# Editing an antibody Fv against a plasmid stabilization protein

The target is a plasmid stabilization protein from the Parcubacteria group: MRIFFDNKFIKDFKKLPRETHEDTDRLLALVKEDPFHSLLHTKKLGGPLAGLYSFRVKEYRVLFRIEKPDTVFLIEIGNRKDIYKK

The starting Fv is: VH: QVQLVQSGAEVKKPGASVKVSCKASGYTFDDYPINWVRQAPGQGLEWMGWILPLFRYTNYAQKVQGRVTMTADTSTSTAYMDLRSLRSDDTAVYYCARAPSYNSDPDDIQKAVWGQGTTVTVSS VL: DIVMTQTPLSLSVTPGQPASISCKSSQSLKFSDGPTALYWYLQKPGQPPQLLIYEVSNRASGVPDRFSGSGSGTDFTLKISRVEAEDVGIYYCMQTRGKHYTFGQGTKVEIK

The two are predicted to dock like this:
């Protein structure tokens, strides 16, 4: 899978604690292989976020979408209460 | 002013390796992909891959997968393309480029620049 | 990989006359939620390529308005309303919709 990094995702990621960065790098390697890799525990979202997915990095969540057949768009990363607000 | 400056010309023998450098200035190097594109003499453009320095995330063209390694040094704002097991058909001008991406804002379009190119000649 | 096919491969134009270059892709270049990832580049003699048109129809900064792009899905066109001597070079279409980026073969534009 190809990963596209949205500007908002990059901006949000740079604000996170340094210890989160290493965990994110490991999980991105799994996303490149398969965004539904069992180790990601990917969750399908509903309601106003229907069509999107998330996976966990410590207390944070990565919001993403799939553009078939080959692309994952990383949209944003943040605290679970902030990222699910609509 | 956004600028990409590449290393000088190289002459190599078949089977050797080459490493081309691309030093960036005028923008936040870590946050934007650097693409590598080559052009054989008298031929068209061929995309080789890109690296996003922040994550060291790479995406390689199928034709060079397994022979290329793209790296980035964020402390010097320099990207590198290392091509191994050189063949005569690897003779080309190699460009680094900051290309517009999906969902680019207007600033990204203004910063869509190419390096000057690096000639790599592979001959016996 | 997505194959990009340009026609013609060579074009000889009288100054002041229009020029048109076709680019066809083997698959749709449209993302489901947004733009179509089709770009046009000009490589002038002895220079690196430079961006002309991004996302089908948007002119890059500093590109004269005699350049226009159009098309959708798999069929795209670059038009030059009045060709000038500075427009000489090789024009490439390029796509970023697929995992692997690909260029068309190039169209050489010359003044006759």
């Amino acid at each position: 899978m190809r990963i596209f990094f949205d500007n908002k995702f990059i901006k949000d990621f740079k604000k996170l604690p340094r210890e989160t960065h290493e965990d994110t790098d490991r999980l991105l390697a799994l996303v490149k292989e398969d965004p539904f890799h069992s180790l990601l525990h990917t969750k399908k979202l509903g309601g106003p976020l229907a069509g999107l997915y998330s996976f966990r990095v410590k207390e944070y969540r990565v919001l993403f979408r799939i553009e078939k057949p080959d692309t994952v768009f990383l949209i944003e990363i943040g605290n679970r209460k902030d990222i699910y607000k609509k | 002013q956004v600028q990409l400056v590449q290393s000088g010309a190289e002459v190599k023998k078949p089977g050797a390796s080459v490493k081309v450098s691309c030093k960036a200035s005028g923008y936040t190097f870590d946050d934007y992909p650097i693409n590598w594109v080559r052009q054989a003499p008298g031929q068209g453009l061929e995309w080789m891959g890109w690296i996003l320095p922040l994550f060291r995330y790479t995406n390689y063209a199928q034709k060079v997968q397994g022979r290329v390694t793209m790296t980035a040094d964020t402390s010097t704002s320099t990207a590198y393309m290392d091509l191994r097991s050189l063949r005569s058909d690897d003779t080309a001008v190699y460009y680094c480029a900051r290309a517009p991406s999906y969902n680019s804002d207007p600033d990204d379009i203004q910063k869509a620049v190419w390096g000057q190119g690096t000639t790599v000649t592979v001959s016996s | 990989d997505i194959v990009m096919t340009q026609t013609p491969l060579s074009l000889s134009v009288t100054p002041g006359q229009p020029a048109s270059i076709s680019c066809k892709s083997s698959q749709s270049l449209k993302f489901s939620d947004g733009p179509t990832a089709l770009y046009w580049y000009l490589q002038k003699p002895g220079q690196p390529p430079q961006l002309l048109i991004y996302e089908v129809s948007n002119r890059a900064s500093g590109v004269p308005d005699r350049f226009s792009g159009s098309g959708s899905g798999t069929d795209f066109t670059l038009k030059i309303s009045r060709v000038e001597a500075e427009d000489v070079g090789i024009y490439y279409c390029m796509q970023t919709r697929g995992k692997h980026y690909t260029f068309g073969q190039g169209t050489k534009v010359e003044i006759k």

All structures and binding outcomes here are computed rather than measured, resting on predicted complexes and their interfaces.

## Design 1: L:D33R + L:K99H

The predicted outcome of L:D33R + L:K99H is a loss of binding, so the starting Fv remains the baseline. (H: and L: mark the heavy and light chains, each numbered sequentially; target residues have no prefix.) L:Asp33 forms a salt bridge with Arg65, whereas arginine simply lies against it, like charge beside like. L:His99 still touches Arg2 and hydrogen-bonds to Asp70, but no longer through its backbone. Either edit could be responsible.

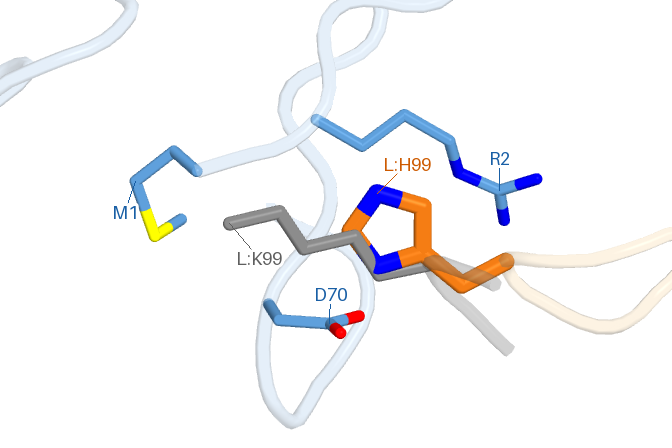
L:K99H near Met1, Arg2 and Asp70, with the old side chain gray, the new one orange and target residues blue. In every panel, a dashed line is a polar contact in that particular model; some don't hold up in repeat predictions, and the text doesn't count them.

## Design 2: H:F55Y + H:Y102F

In our computational screen, H:F55Y + H:Y102F is predicted to weaken binding sharply, and is dropped. In the baseline, H:Phe55 sits among Phe5, Phe9, Phe13 and Leu28, while H:Tyr102 rests against Phe4 and Phe73 and hydrogen-bonds to Arg65. The variant has no reliable pose, but adding a hydroxyl at a greasy site and removing one that has a partner could both be costly.

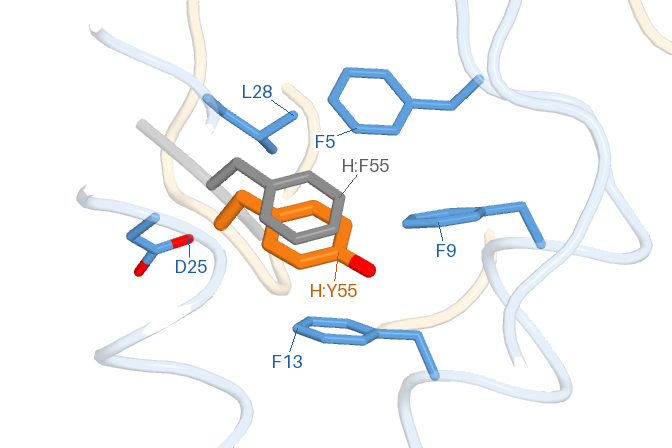
H:F55Y with Phe5, Phe9, Phe13, Asp25 and Leu28.

## Design 3: H:L52H + H:A99L

With H:L52H + H:A99L, predicted binding is enhanced, and both edits enter the baseline. H:His52 lies against Phe5 as the leucine did, and H:99 makes no lasting target contact in either form. The gains appear elsewhere: H:Trp50 meets Arg2 and H:Leu54 meets Phe13. The loops may settle differently, though neither edit can be credited alone.

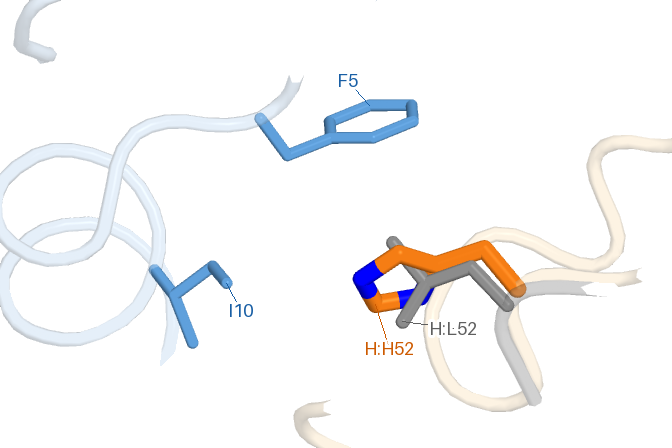
H:L52H beside Phe5 and Ile10.

## Design 4: H:L54V + H:T58D

H:L54V + H:T58D is worth a look, because it severely impairs modelled binding; the baseline stands. H:Leu54 had touched Phe13, and the H:Thr58 backbone had bonded to Lys32. The shorter, beta-branched valine may fall short of Phe13, but the new complex is too uncertain to show this.

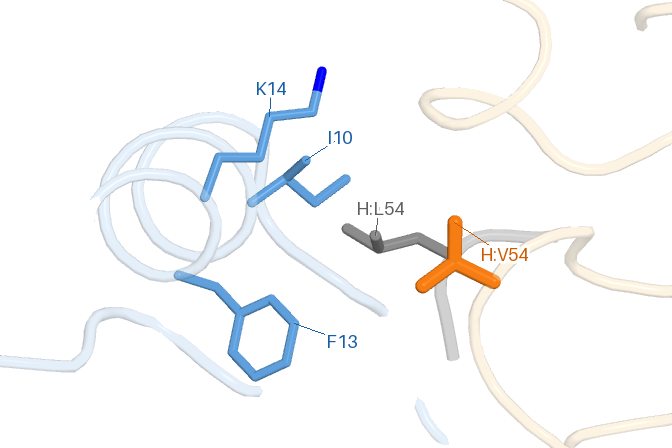
H:L54V near Ile10, Phe13 and Lys14.

## Design 5: L:P35K + L:G98T

The L:P35K + L:G98T variant outperforms the baseline in predicted binding and replaces it. L:Thr98 offers Pro69 a side chain that glycine lacks, although the backbone bond to Arg2 is absent in this model. L:35 has no stable contact before or after.

Hydrogen bonds appear from H:Asn103 to Asp6 and from L:Tyr101 to Arg2. These gains apparently outweigh losing the L:Asp33 salt bridge and the bond from H:Tyr57 to the Ile3 backbone.

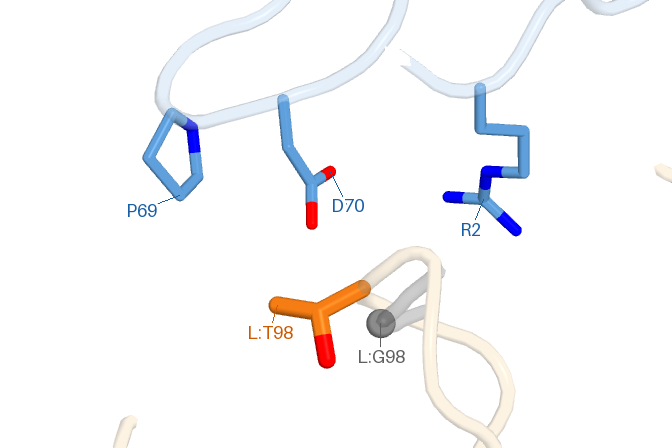
L:G98T with Arg2, Pro69 and Asp70.

## Design 6: H:Y102F + H:N103D

If H:Y102F + H:N103D is made, the Fv is expected to bind worse, so neither edit is kept. H:Phe102 retains Phe4 and Phe73 and also touches Arg2, but cannot hydrogen-bond to Arg65. H:Asp103 lets go of Asp6, plausibly because the carboxylates repel, and L:Thr98 leaves Pro69.

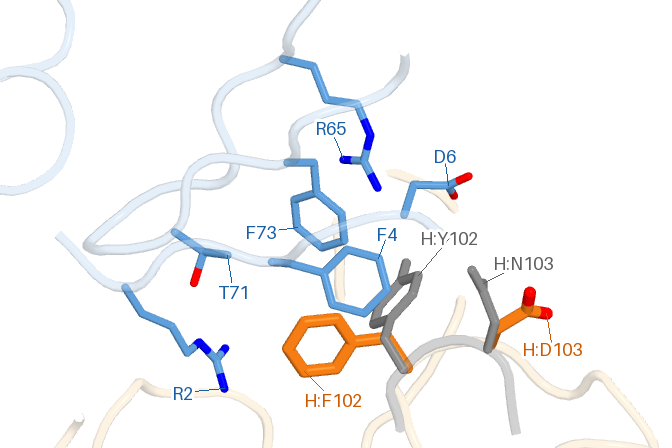
H:Y102F + H:N103D among Arg2, Phe4, Asp6, Arg65 and Phe73.

## Design 7: H:Y102F

The computed outcome of H:Y102F alone is a large loss, and tyrosine stays. The ring still meets Phe4 and Phe73, but the Arg65 bond goes, as do the links from H:Asn103 to Asp6, L:Thr98 to Pro69 and L:Tyr101 to Arg2. The hydroxyl seems to help align the wider interface. The contacts do not clearly explain why adding H:N103D softens the loss.

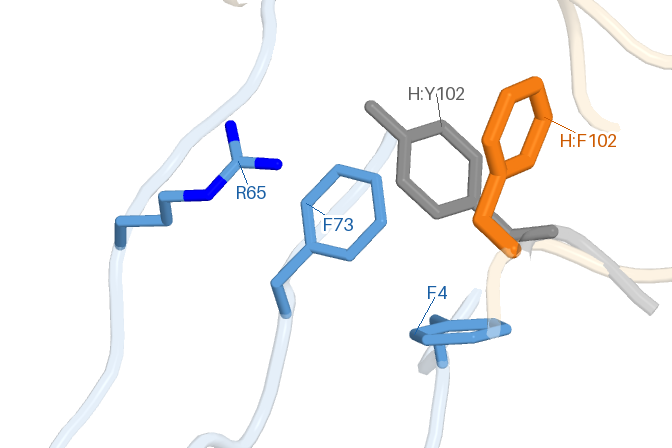
H:Y102F with Phe4, Arg65 and Phe73.

## Design 8: H:D31G + L:R97Q

In our screen, H:D31G + L:R97Q is predicted to weaken binding greatly, and is set aside. The edits remove the charges behind the salt bridges from H:Asp31 to Lys14 and from L:Arg97 to Glu67. Lost charge pairing is a reasonable guess, with no trustworthy pose to check it against.

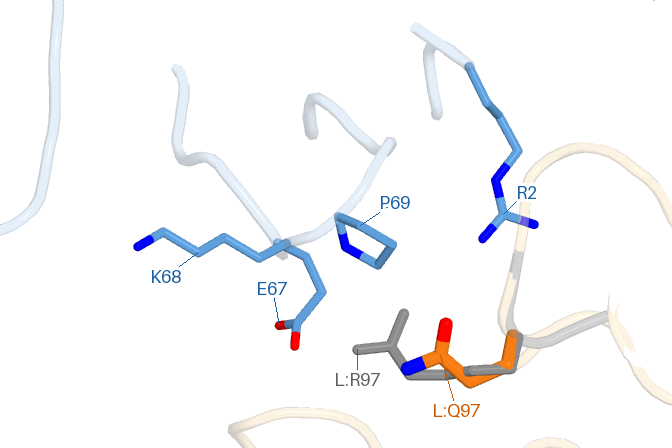
L:R97Q laid onto the baseline pose, near Arg2, Glu67, Lys68 and Pro69.

## Design 9: L:D33Q + L:R97F

With L:D33Q + L:R97F, modelled binding is much diminished, and the baseline holds. L:Phe97 keeps the backbone bond to Arg2 and leans on Pro69, but gives up arginine's salt bridge to Glu67 and its bond to the Lys68 backbone. L:Gln33 touches Arg65, which the aspartate had already left. That points to L:97 as the likelier cause, though bonds from H:Asn103 and L:Tyr101 also disappear.

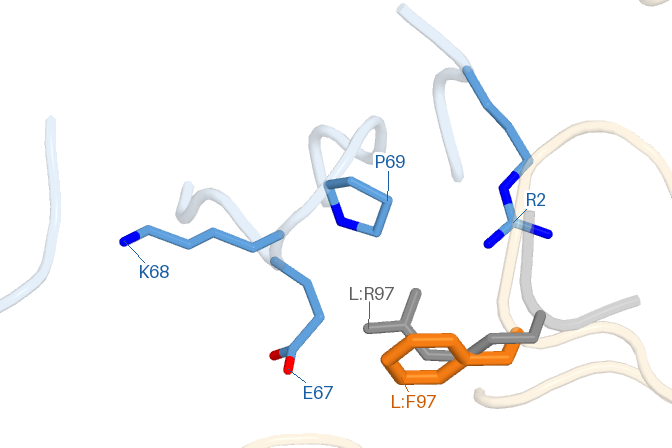
L:R97F with Arg2, Glu67, Lys68 and Pro69.

## Design 10: H:F55L + H:T58Y

H:F55L + H:T58Y deserves a look, because it strongly impairs predicted binding; neither edit goes forward. H:Leu55 stays in the hydrophobic patch but misses Ile10, which phenylalanine reaches in the current baseline. H:Tyr58 preserves the backbone bond to Lys32. Leucine may underfill the site, although a cost from the bulky tyrosine cannot be excluded.

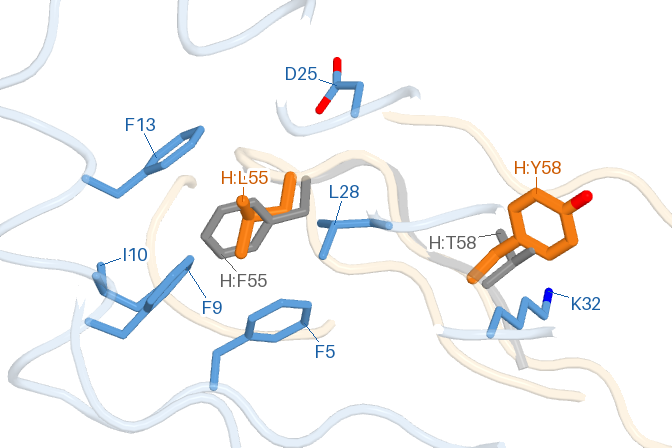
H:F55L + H:T58Y among Phe5, Phe9, Ile10, Phe13, Leu28 and Lys32.

## Design 11: H:F55L + H:Y57L

The H:F55L + H:Y57L variant falls far below the baseline in computed binding and is discarded. H:Leu55 again misses Ile10. H:Leu57 keeps Ile3 and Phe5 and gains Leu28, but loses Lys32 and the bond to the Met1 backbone. Farther away, H:Tyr102 and H:Asn103 lose their hydrogen bonds. Suspicion falls on H:F55L, shared with the previous design.

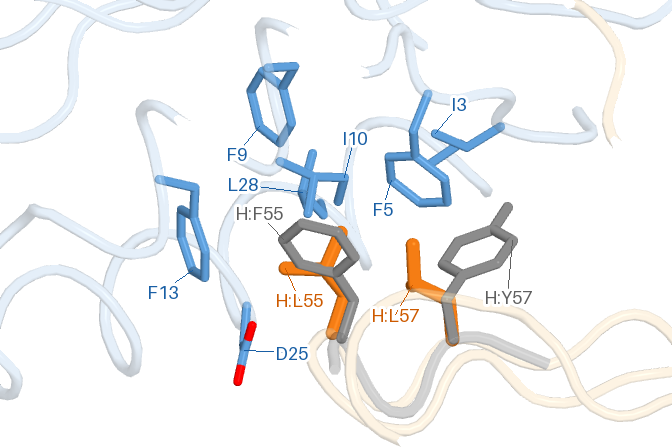
H:F55L + H:Y57L with Ile3, Phe5, Phe9, Ile10, Phe13 and Leu28.

## Design 12: H:F55S + H:Y57M

If H:F55S + H:Y57M is made, the Fv is predicted to bind far worse, so the baseline is unchanged. No dependable pose emerges. A small, polar serine is presumably a poor substitute for a ring surrounded by hydrophobic residues, and methionine lacks the hydroxyl that bonded to Met1.

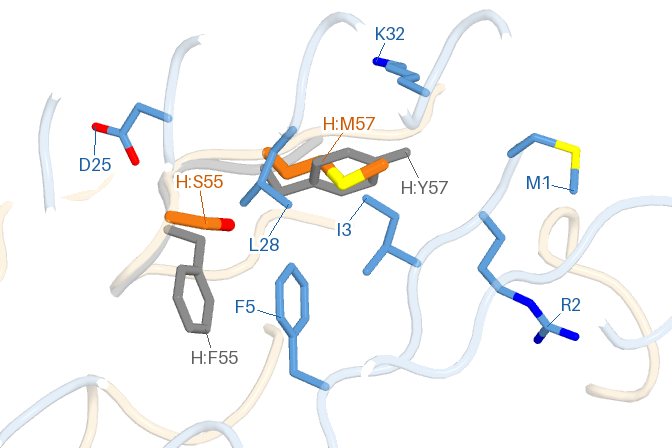
H:F55S + H:Y57M laid onto the baseline pose, near Met1, Ile3, Phe5, Leu28 and Lys32.

## Design 13: H:L54V + L:K99L

The predicted outcome of H:L54V + L:K99L is a heavy loss, and both edits are dropped. In the baseline, H:Leu54 touches Phe13 and Lys14, while L:Lys99 lies against Arg2 and Asp70. The variant cannot be placed with confidence, as also happened with H:L54V earlier. Valine is therefore suspect, but so is removing a positive charge beside Asp70.

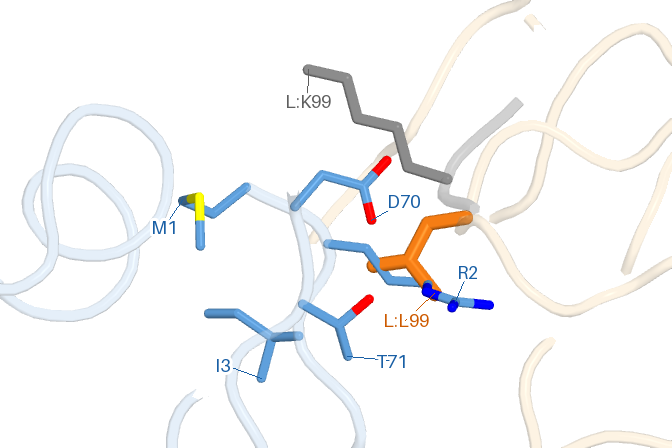
L:K99L laid onto the baseline pose, near Met1, Arg2, Asp70 and Thr71.

## Design 14: H:Y57V

In our screen, H:Y57V is predicted to strengthen binding, and it joins the baseline. Valine keeps only Phe5, giving up Ile3, Lys32 and the Met1 bond, while H:Leu54 loses Lys14. The contacts do not explain the gain. Perhaps a compact side chain lets CDR-H2 sit more comfortably. Tyrosine is evidently dispensable, which suggests H:55 drove the losses in designs 11 and 12, though leucine and methionine at H:57 were not tried alone.

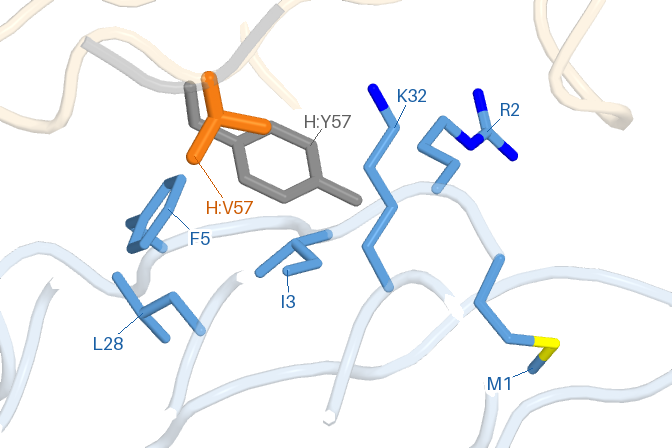
H:Y57V with Met1, Ile3, Phe5, Leu28 and Lys32.

## Design 15: H:F55Y + L:R97K

With H:F55Y + L:R97K, predicted binding is greatly diminished, and neither edit is retained. H:Tyr55 keeps most of the hydrophobic patch but loses Ile10. L:Lys97 holds only the backbone bond to Arg2, releasing Glu67 and Lys68. Charge alone apparently cannot reproduce the reach and hydrogen bonding of arginine, though the two edits' costs cannot be separated.

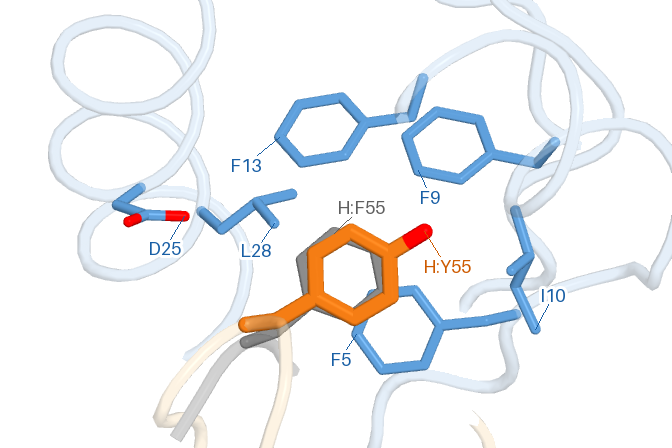
H:F55Y among Phe5, Phe9, Ile10, Phe13, Asp25 and Leu28.

## Design 16: L:K99D

L:K99D merits a look, because it sharply impairs modelled binding; lysine stays. Aspartate preserves the contacts with Arg2 and Asp70, including the backbone bond, but puts a negative charge beside Asp70. Repulsion probably disturbs CDR-L3, since L:Thr98 loses Pro69 and L:Tyr101 loses Arg2.

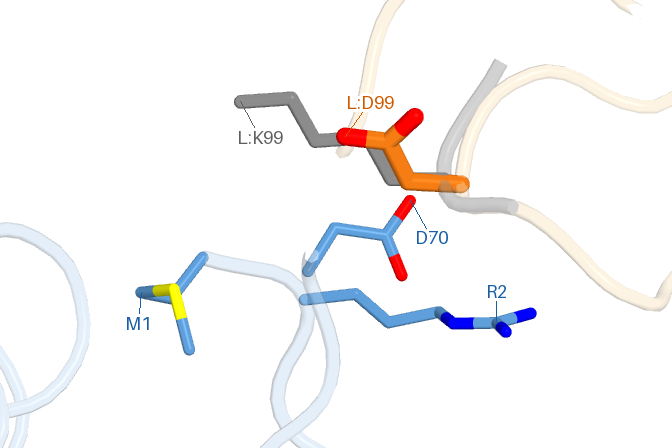
L:K99D beside Met1, Arg2 and Asp70.

## What this target wants from a binder

The best is design 14, which carries H:L52H + H:Y57V + H:A99L + L:P35K + L:G98T. It has a confidently modelled interface and is predicted to bind far better than the start.

Its sequence is: VH: QVQLVQSGAEVKKPGASVKVSCKASGYTFDDYPINWVRQAPGQGLEWMGWIHPLFRVTNYAQKVQGRVTMTADTSTSTAYMDLRSLRSDDTAVYYCARLPSYNSDPDDIQKAVWGQGTTVTVSS VL: DIVMTQTPLSLSVTPGQPASISCKSSQSLKFSDGKTALYWYLQKPGQPPQLLIYEVSNRASGVPDRFSGSGSGTDFTLKISRVEAEDVGIYYCMQTRTKHYTFGQGTKVEIK

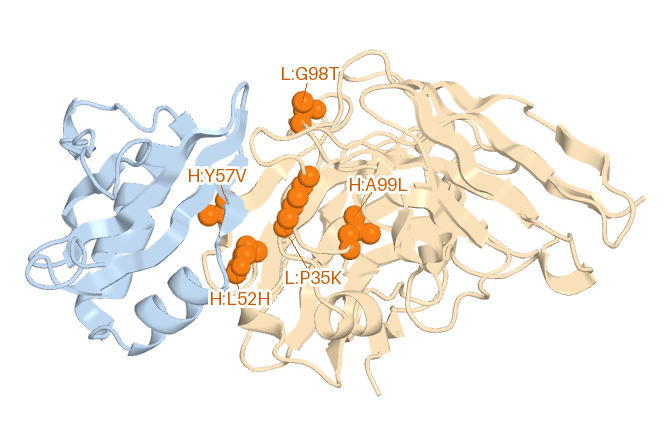
The whole final complex, with the target pale blue, the binder pale orange and side chains that differ from the start as orange spheres.

The predictions favor a hydrophobic CDR-H2 anchor, with H:Phe55 against Phe5, Phe9, Ile10, Phe13 and Leu28, leucine at H:54, and valine rather than tyrosine at H:57. They also favor tyrosine at H:102, its ring on Phe4 and Phe73 and its hydroxyl bonded to Arg65, with H:Asn103 reaching Asp6.

Around these anchors, the preferred models pair opposite charges: H:Asp31 with Lys14, H:Arg56 with Asp25, L:Arg97 with Glu67, and L:Lys99 near Asp70. The CDR-L3 backbone holds Arg2, and L:Thr98 covers Pro69.

The clearest things to avoid, each isolated by a single edit, are removing the H:102 hydroxyl and placing aspartate at L:99. Every replacement of H:Leu54, H:Phe55 or L:Arg97, even a conservative one, also comes with a large predicted loss, though always alongside a second edit.